Effects of side-chain changes in a minibinder against a sulfatase-modifying factor-like protein

The target was a sulfatase-modifying factor enzyme-like domain-containing protein from Verrucomicrobiae, possibly a single domain of it.

Target sequence: MMPACVEIPPGRFLMGGSPDDKFANATEYPRVEVTIANSFFLSTDPISVSYWSACPYTYTKESDPTLPVTEVSWDEAVSYCDWLSEISGDTWRLPEEQEWEYACRAGTNTPFSTGDMIEPDQANYLYSEYGETVGTGSLTAPGSYAPNAFGLHDMHGNVCEWTATSWSSTNDSSSPLDSERKTIRGGGWDYLPRMLRSSWRDGVPHYTRRDNLGFRVLREAS

Starting binder sequence: MNYDKMTEEELFEEAKKIIVDAAKEFVKKRDLDSEEELQRAADEFIEYMYQRFAKAPKAMRKTFRFFMASFDNDDERKKYVLKLMRKVLKE

Computed backbone of the complex, before any changes:
């Protein structure tokens, strides 16, 4: 069973935080023009427990099979993609963070694909910027929130998502690459809104497993 | 410990105490002779704390998550942990 995908068109975009985004931090700069030369297919949702469990190289999760799989390392996510590639004959992988951000923005330059702000009925996150509980306090099933303009769900919130990209503390080559860390995007169910922004990024060790951290998959165009 | 009867401030201070005590134990079990070793230990400690608090009662889990979410990213969390570890090593 292959994950449902949408085709993401080629294009150009400005990656990174705008100068007037009061929440953008130094790791989201400089802004860089990125060219996505070829279309690719991106899974509409984060990989669910049911899809994860179909892989013979994984262990069975005891959570609701419709929810996103979490507590999976970068290495395990890569192994899942390798398995998909093996059984399909296509190239499946984690998105690079440039591909992830392009897909998340879906043509927008605002802090969120929804505009300047995001609200609790648009994404699964837990706290207001003032620390008030506004979210569900747990993962949500696919389709709980409207998709972005590309038809992708949960690019903001619910689960943080692994990318293929090794961490660098800037968007360009001015900072050393840390191959022990992989870039995660999107924020999760237990976050504040500023960490759901399209340009928000974080680097964590590749072996990290957290209950707010999963992934979605990319299939290359043939 | 009855976390359900504690104020948010009391929970926050208790979470900080747990982190400090865990850092003392963590540092004692490791040979931290170099900056590289200290940097690696900080990364491992962050992951250790996530795992430890995952088993904590609900009120403390929520407090810990808000505390961790108050940092913009893992680099900022790591700066906090490194400062803590260096302080513990001086003791």
């Amino acid at each position: 069973m292959m994950p449902a995908c949408v085709e993401i068109p080629p294009g150009r975009f400005l990656m990174g935080g705008s100068p007037d985004d009061k929440f953008a931090n130094a790791t989201e700069y400089p802004r860089v023009e990125v060219t996505i030369a070829n279309s690719f297919f991106l899974s509409t949702d984060p990989i669910s427990v049911s899809y994860w469990s179909a892989c013979p190289y994984t262990y069975t999760k005891e959570s609701d099979p419709t929810l996103p799989v979490t507590e999976v390392s970068w290495d395990e996510a890569v192994s899942y993609c390798d398995w998909l590639s093996e059984i399909s004959g296509d190239t499946w992988r984690l998105p690079e963070e440039q591909e992830w951000e392009y897909a998340c923005r879906a043509g927008t330059n605002t802090p969120f694909s929804t505009g300047d702000m995001i609200e609790p009925d648009q994404a699964n996150y837990l706290y207001s910027e003032y620390g008030e509980t506004v979210g569900t306090g747990s993962l949500t099933a696919p389709g709980s929130y409207a998709p972005n303009a590309f038809g992708l769900h949960d690019m903001h919130g619910n689960v943080c998502e692994w990318t293929a990209t090794s961490w660098s503390s800037t968007n360009d080559s001015s900072s050393p690459l840390d191959s022990e860390r992989k870039t995660i995007r999107g924020g999760g169910w237990d976050y504040l809104p500023r960490m759901l922004r399209s340009s928000w990024r974080d680097g964590v060790p590749h072996y990290t497993r957290r209950d707010n951290l999963g992934f979605r998959v990319l299939r290359e165009a043939s | 410990m009855n976390y359900d009867k504690m104020t948010e401030e009391e929970l926050f201070e208790e979470a900080k105490k747990i982190i400090v005590d865990a850092a003392k134990e963590f540092v004692k079990k490791r040979d931290l002779d170099s900056e590289e070793e200290l940097q690696r230990a900080a990364d491992e400690f962050i992951e250790y704390m996530y795992q430890r608090f995952a088993k904590a009662p609900k009120a403390m889990r929520k407090t810990f998550r808000f505390f961790m979410a108050s940092f913009d990213n893992d680099d900022e969390r790591k700066k906090y942990v490194l400062k803590l570890m260096r302080k513990v090593l001086k003791e």

All structures, and every gain, loss or lack of effect described here, were computed rather than measured.

Round 1. Introducing Arg77→Lys into the starting design, the initial reference, gave no shift in predicted binding. In helix 4 of the binder, Arg77 had formed a salt bridge with target Asp202 while lying near the like charge of target Arg210. Lysine lost the bridge and kept the like-charge approach, so the bridge appeared dispensable in this setting. The change was not retained.

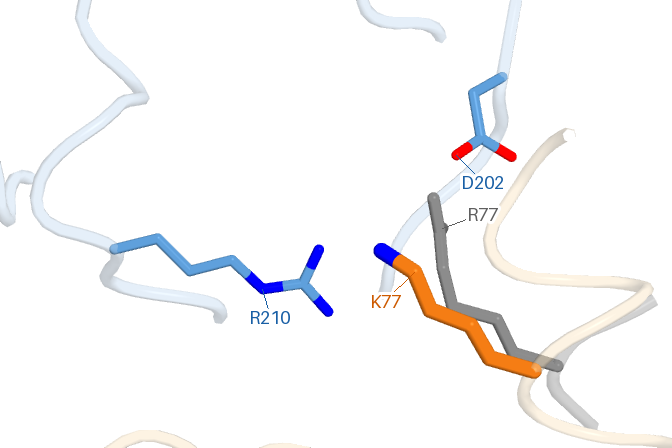
Arg77→Lys beside target Asp202 and Arg210, with the old side chain in gray, the new one in orange and target residues in blue. Only one of the repeated predictions is pictured each time, with dashes for its possible hydrogen bonds; some don't hold up in repeat predictions, and the text doesn't count them.

Round 2. When the binder carried Asp43→His, its computed affinity held steady. This helix 2 position still packed against target Pro205 but lost its salt bridge with target Arg181. That arginine also exchanged binder Asp74 for Asp75 as a partner, which may have cushioned the loss. The reference stayed the same.

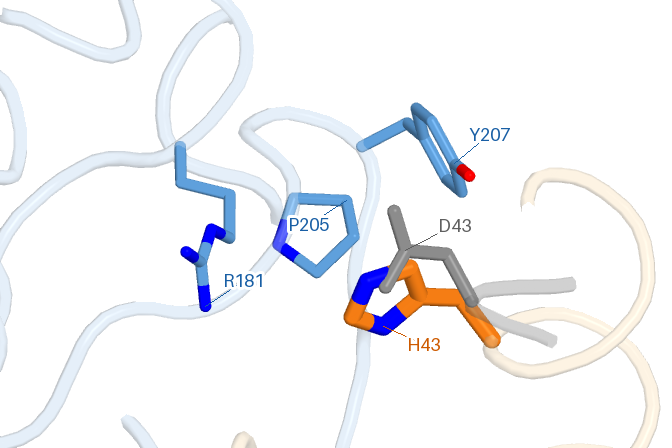
Asp43→His with target Arg181, Pro205 and Tyr207.

Round 3. The variant with Glu44→Asp, Tyr50→Ser and Asp75→Lys looked like a worse binder than the reference in the predictions. Binder Asp44 gained a hydrogen bond to target Tyr207, but Ser50 only grazed target Arg210, against which the tyrosine had packed. Lys75, like the aspartate before it, made little contact. Loss of the aromatic ring was a plausible cause, although the changes were not separated. None was kept.

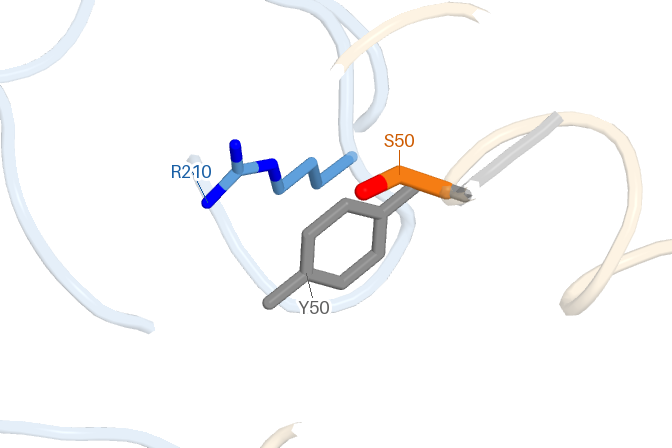
Tyr50→Ser next to target Arg210.

Round 4. Asn73→Gln brought an improvement in predicted binding. In the binder loop between helices 3 and 4, asparagine had simply packed against target Asp202. Glutamine preserved that contact and added hydrogen bonds to target Thr27 and the backbone of target Arg201, while neighboring binder Asp72 gained packing on target Arg194. The extra methylene probably brought the amide within reach of its partners. This variant became the reference.

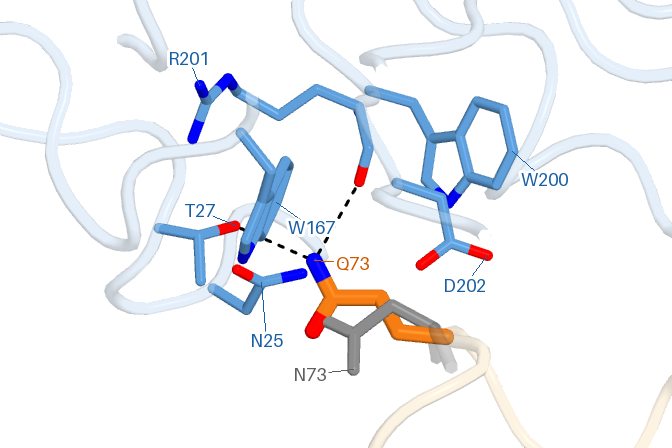
Asn73→Gln among target Asn25, Thr27, Trp167, Trp200, Arg201 and Asp202.

Round 5. With Tyr50→Trp, Lys62→Thr and Arg65→Trp, modelled affinity fell sharply. In helix 3, binder Arg65 had packed on target Trp189 and formed salt bridges with target Asp190 and Asp211. Trp65 hydrogen-bonded to Asp190 but could not pair charges, and the pose shifted, with binder Arg61 taking over those aspartates. Binder Thr62 lost the lysine's hydrogen bonds to target Tyr127 and Thr133, while Trp50 still packed on target Arg210. Removing the charge at position 65 was a likely contributor, though not isolated here. The variant was discarded.

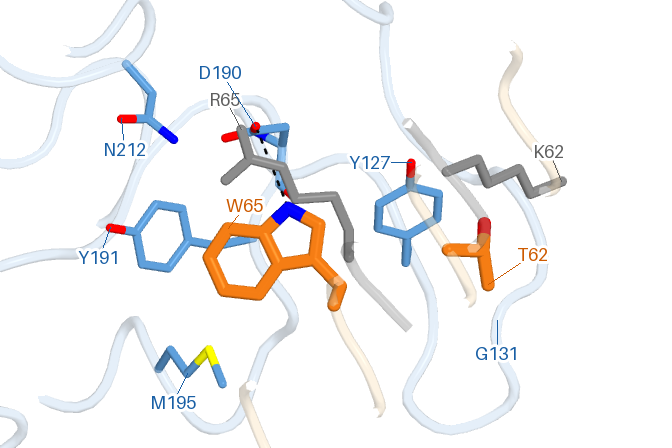
Arg65→Trp and Lys62→Thr with target Tyr127, Gly131, Asp190, Tyr191, Met195 and Asn212, the reference binder being superposed on the variant's pose.

Round 6. The Asp43→His variant, now built on the Gln73 reference, looked like a far worse binder in the predictions. Histidine replaced the salt bridge to target Arg181 with a hydrogen bond and packing. The pose shifted, and binder Asp72 lost its hold on target Arg194 and Trp200. Since the same change had been neutral in round 2, the penalty seemed to reflect the rearrangement in this background more than the missing bridge. Asp43 was kept.

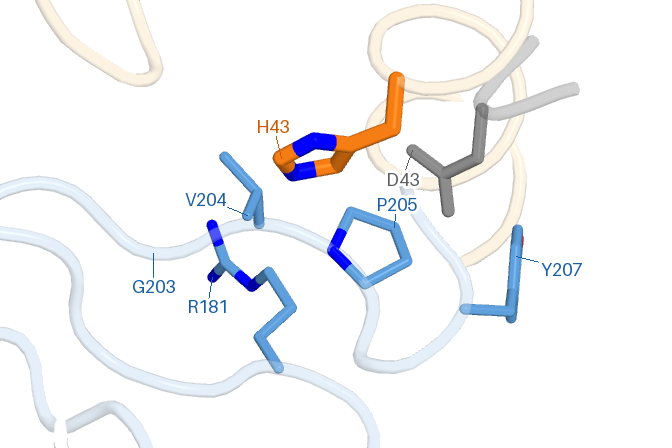
Asp43→His with target Arg181, Gly203, Val204, Pro205 and Tyr207.

Round 7. Introducing Asp72→His produced a large decline in predicted binding. The binder's loop aspartate had packed and formed a salt bridge with Arg194, in a target helix, while its backbone hydrogen-bonded to target Trp200. Histidine engaged target Tyr191 instead, and binder Gln73 lost its hydrogen bonds to target Thr27 and Arg201. A compact carboxylate paired with Arg194 therefore appeared to position the whole loop. The change was dropped.

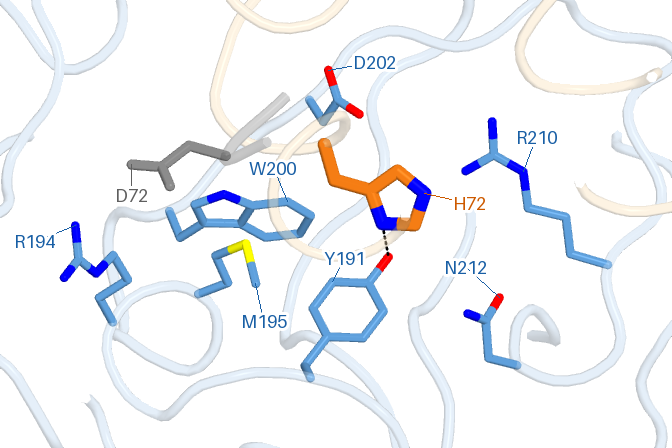
Asp72→His with target Tyr191, Arg194, Met195, Trp200, Asp202, Arg210 and Asn212.

Round 8. When the binder carried Glu47→Tyr, Ala69→Met and Arg77→Asp, its computed affinity dropped steeply. The complex could not be modelled reliably, leaving only the old contacts as evidence. Binder Glu47 had paired with target Arg210 and binder Arg77 with target Asp202, while Ala69 had sat lightly against target Leu192 and its neighbors. Lost charge pairing, repulsion from Asp202 and crowding by methionine were all possible causes. None of the changes was carried forward.

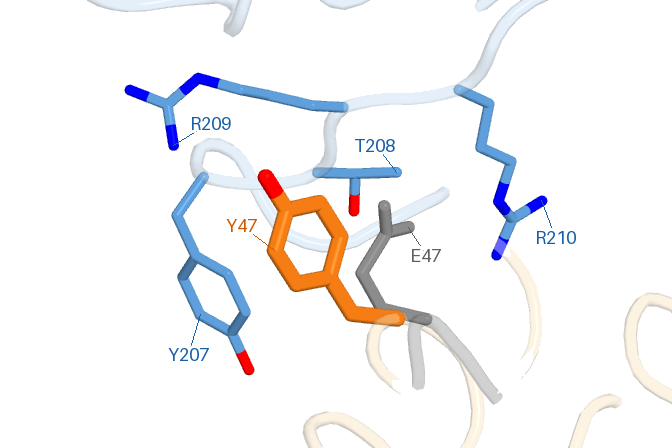
Glu47→Tyr near target Tyr207, Thr208, Arg209 and Arg210, with the variant superposed on the reference pose.

Round 9. The variant combining Glu44→Arg, Ala56→Gln and Phe66→Met was predicted to be a better binder than the reference. Binder Arg44 packed against target Tyr207, where the glutamate had made no lasting contact. Met66 in helix 3 retained the phenylalanine's packing on target Tyr127 and Gly131, though not its backbone hydrogen bond to Tyr127. Loop position 56 stayed off the interface. Arginine lying against an aromatic ring is often favorable, but no single change could be credited. All three entered the new reference.

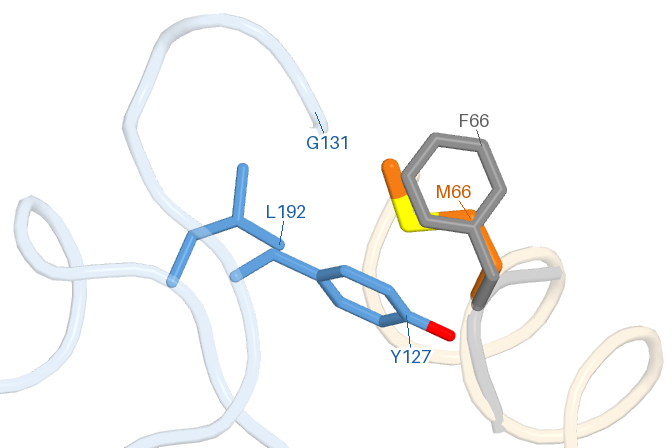
Phe66→Met with target Tyr127, Gly131 and Leu192.

Round 10. Arg65→Leu led to a large decline in predicted binding. No dependable pose was obtained, so the leucine's contacts were unknown. A short hydrocarbon side chain could not reproduce the arginine's salt bridges with target Asp190 and Asp211. Together with round 5, this single change suggested that these acidic loops required a long, positive partner. Arg65 remained.

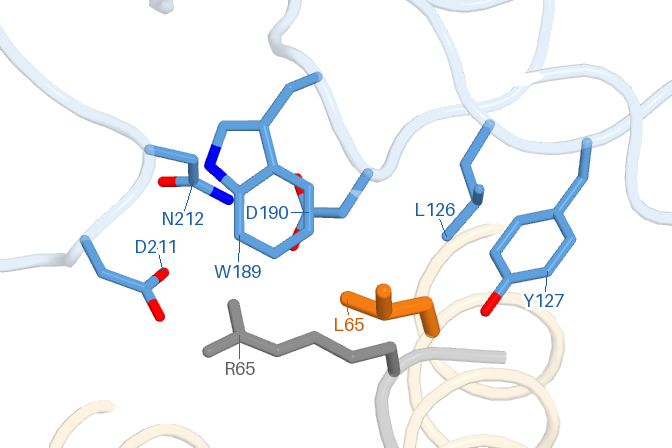
Arg65→Leu with target Leu126, Tyr127, Trp189, Asp190, Asp211 and Asn212.

Round 11. With Glu47→Gly, the binder's modelled affinity fell. The salt bridge from helix 2 to target Arg210 disappeared, and glycine made no steady contact in its place. Glycine also tends to destabilize helices, so both effects may have contributed. The reference was unchanged.

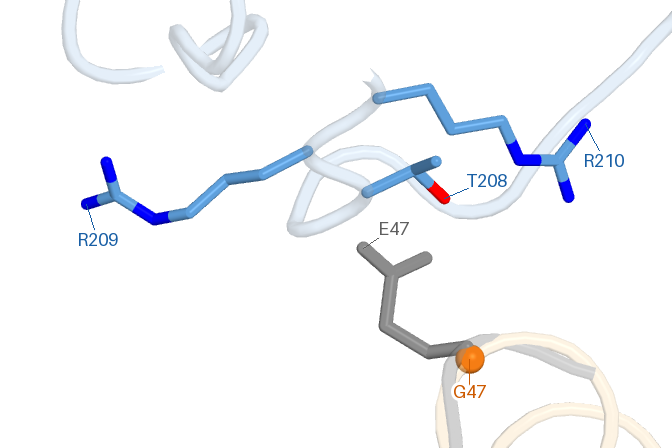
Glu47→Gly beside target Thr208, Arg209 and Arg210.

Round 12. The Lys78→Tyr variant looked, by computation, like a much worse binder than the reference. Lys78 in binder helix 4 had lain near the like charge of target Arg181, which tyrosine only brushed. Removing that repulsion might have been expected to help, and the contacts did not explain the loss. Lysine was retained.

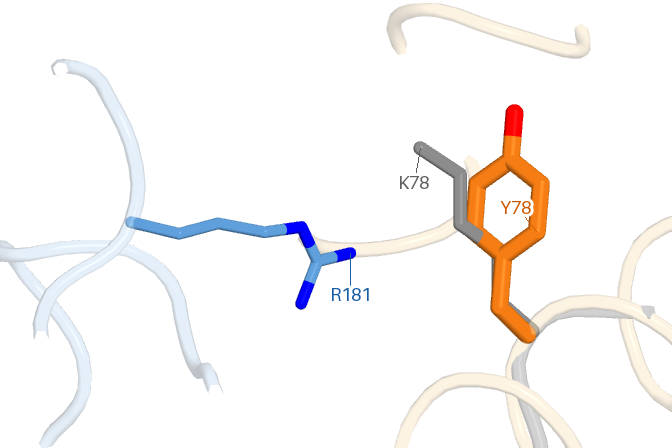
Lys78→Tyr next to target Arg181.

Round 13. Introducing Lys62→Gln left predicted binding about the same. In both designs this helix 3 position hydrogen-bonded to target Tyr127 through its own backbone, which probably explained why the side-chain charge mattered little. The change was not adopted.

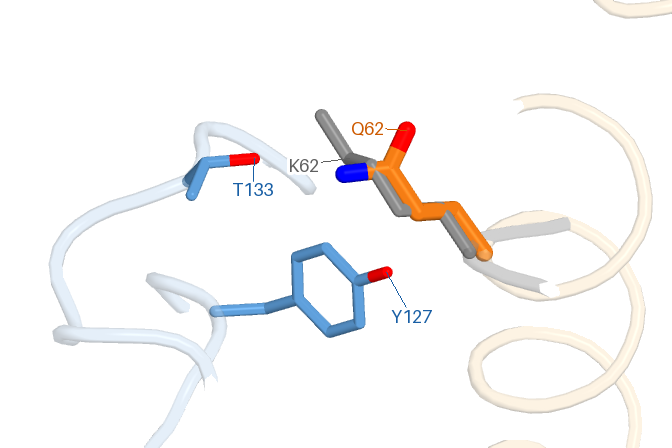
Lys62→Gln with target Tyr127 and Thr133.

Round 14. When the binder carried Gln73→Ser, its computed affinity fell sharply. Serine lost the hydrogen bonds to target Thr27 and the Arg201 backbone and scarcely reached target Asp202. Binder Asp72 also stopped packing on target Arg194. As both asparagine and serine fared worse than glutamine, the position appeared to need length as well as polarity. Gln73 stayed.

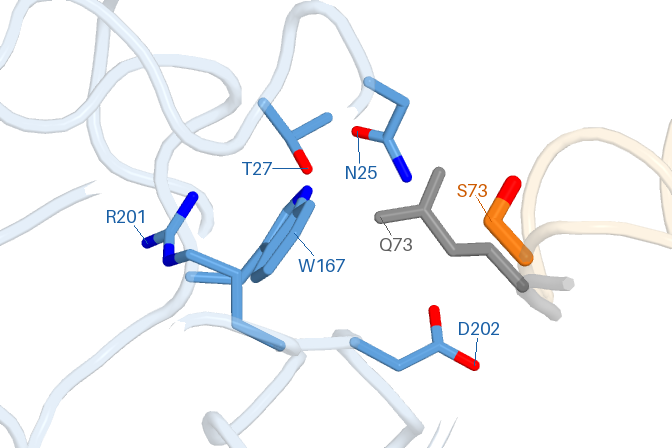
Gln73→Ser among target Asn25, Thr27, Trp167, Arg201 and Asp202.

Round 15. The Asp74→Gln variant was predicted to bind better than the reference. At the start of binder helix 4, glutamine kept the backbone hydrogen bond to Asp202 and the packing on Val204, both in a target strand. It gave up a salt bridge with target Arg210 but removed a negative charge from beside Asp202, apparently a favorable trade. Elsewhere, binder Asp75 replaced Asp43 as the partner of target Arg181, and binder Glu47 and Asp72 gained packing on target Thr208 and Met195, respectively. This variant became the reference.

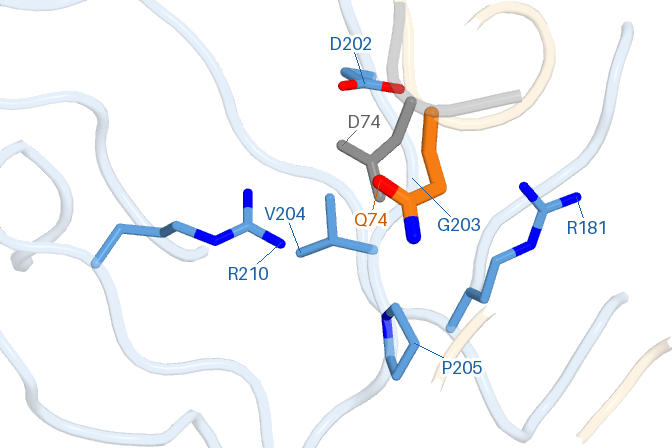
Asp74→Gln with target Arg181, Asp202, Gly203, Val204, Pro205 and Arg210.

Round 16. Introducing Ile46→Val, Tyr50→Gln and Gln74→Thr gave a decline in predicted binding. Binder Thr74 added hydrogen bonds to target Asp202 and the Gly203 backbone but no longer packed on target Val204, and binder Arg77 lost its bridge to Asp202. In helix 2, Gln50 gave up the tyrosine's packing on target Arg210, and Val46 lost a marginal contact with it. The added hydrogen bonds evidently did not compensate, although the individual effects were unresolved. The variant was set aside.

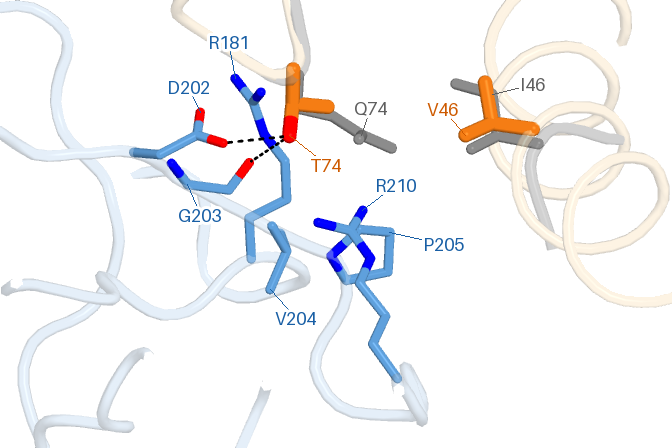
Gln74→Thr and Ile46→Val with target Arg181, Asp202, Gly203, Val204, Pro205 and Arg210.

Round 17. With Ala15→Val, Met66→Lys and Arg77→Lys, modelled affinity held steady. Position 15 in binder helix 1 lay away from the target. Lys66 still packed on target Tyr127, presumably through its aliphatic stem, and hydrogen-bonded to the backbone of target Gly131. Lys77 again lost the bridge to target Asp202 without evident cost. The reference was retained.

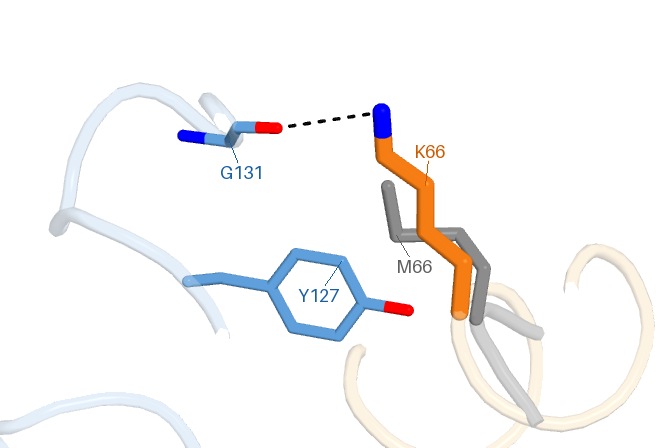
Met66→Lys with target Tyr127 and Gly131.

The best design was the reference from round 15, carrying Glu44→Arg, Ala56→Gln, Phe66→Met, Asn73→Gln and Asp74→Gln. Its interface was modelled with confidence, and it was predicted to bind far better than the starting design.

Final binder sequence: MNYDKMTEEELFEEAKKIIVDAAKEFVKKRDLDSEEELQRAADRFIEYMYQRFAKQPKAMRKTFRMFMASFDQQDERKKYVLKLMRKVLKE

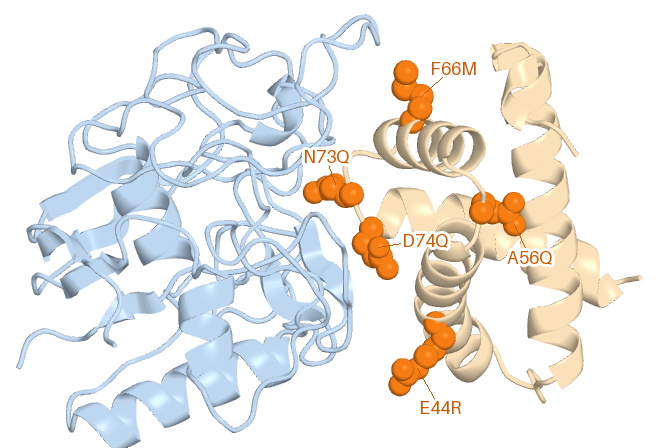
The whole final complex, with the target in pale blue, the binder in pale orange and the side chains that differ from the start as orange spheres.

Overall, the predictions favored a binder with well-matched charges and polar side chains long enough to reach their partners. The clearest preferences were for Arg65 against target Asp190 and Asp211, Asp72 against target Arg194, and Gln73 reaching target Thr27 and the Arg201 backbone. They also favored an acidic Glu47 opposite target Arg210 and a neutral Gln74 beside target Asp202 and Val204. Evidence from combined changes alone supported Tyr50 on target Arg210, Arg44 on target Tyr207, and a side chain able to pack on target Tyr127 at position 66. Binder positions 62 and 77 tolerated glutamine and lysine, respectively.

The predictions argued against uncharged replacements at binder position 65, histidine at 72, shorter side chains at 73 and glycine at 47. They also disfavored tyrosine at 78, for reasons that remained unclear, and histidine at 43 once Gln73 was present.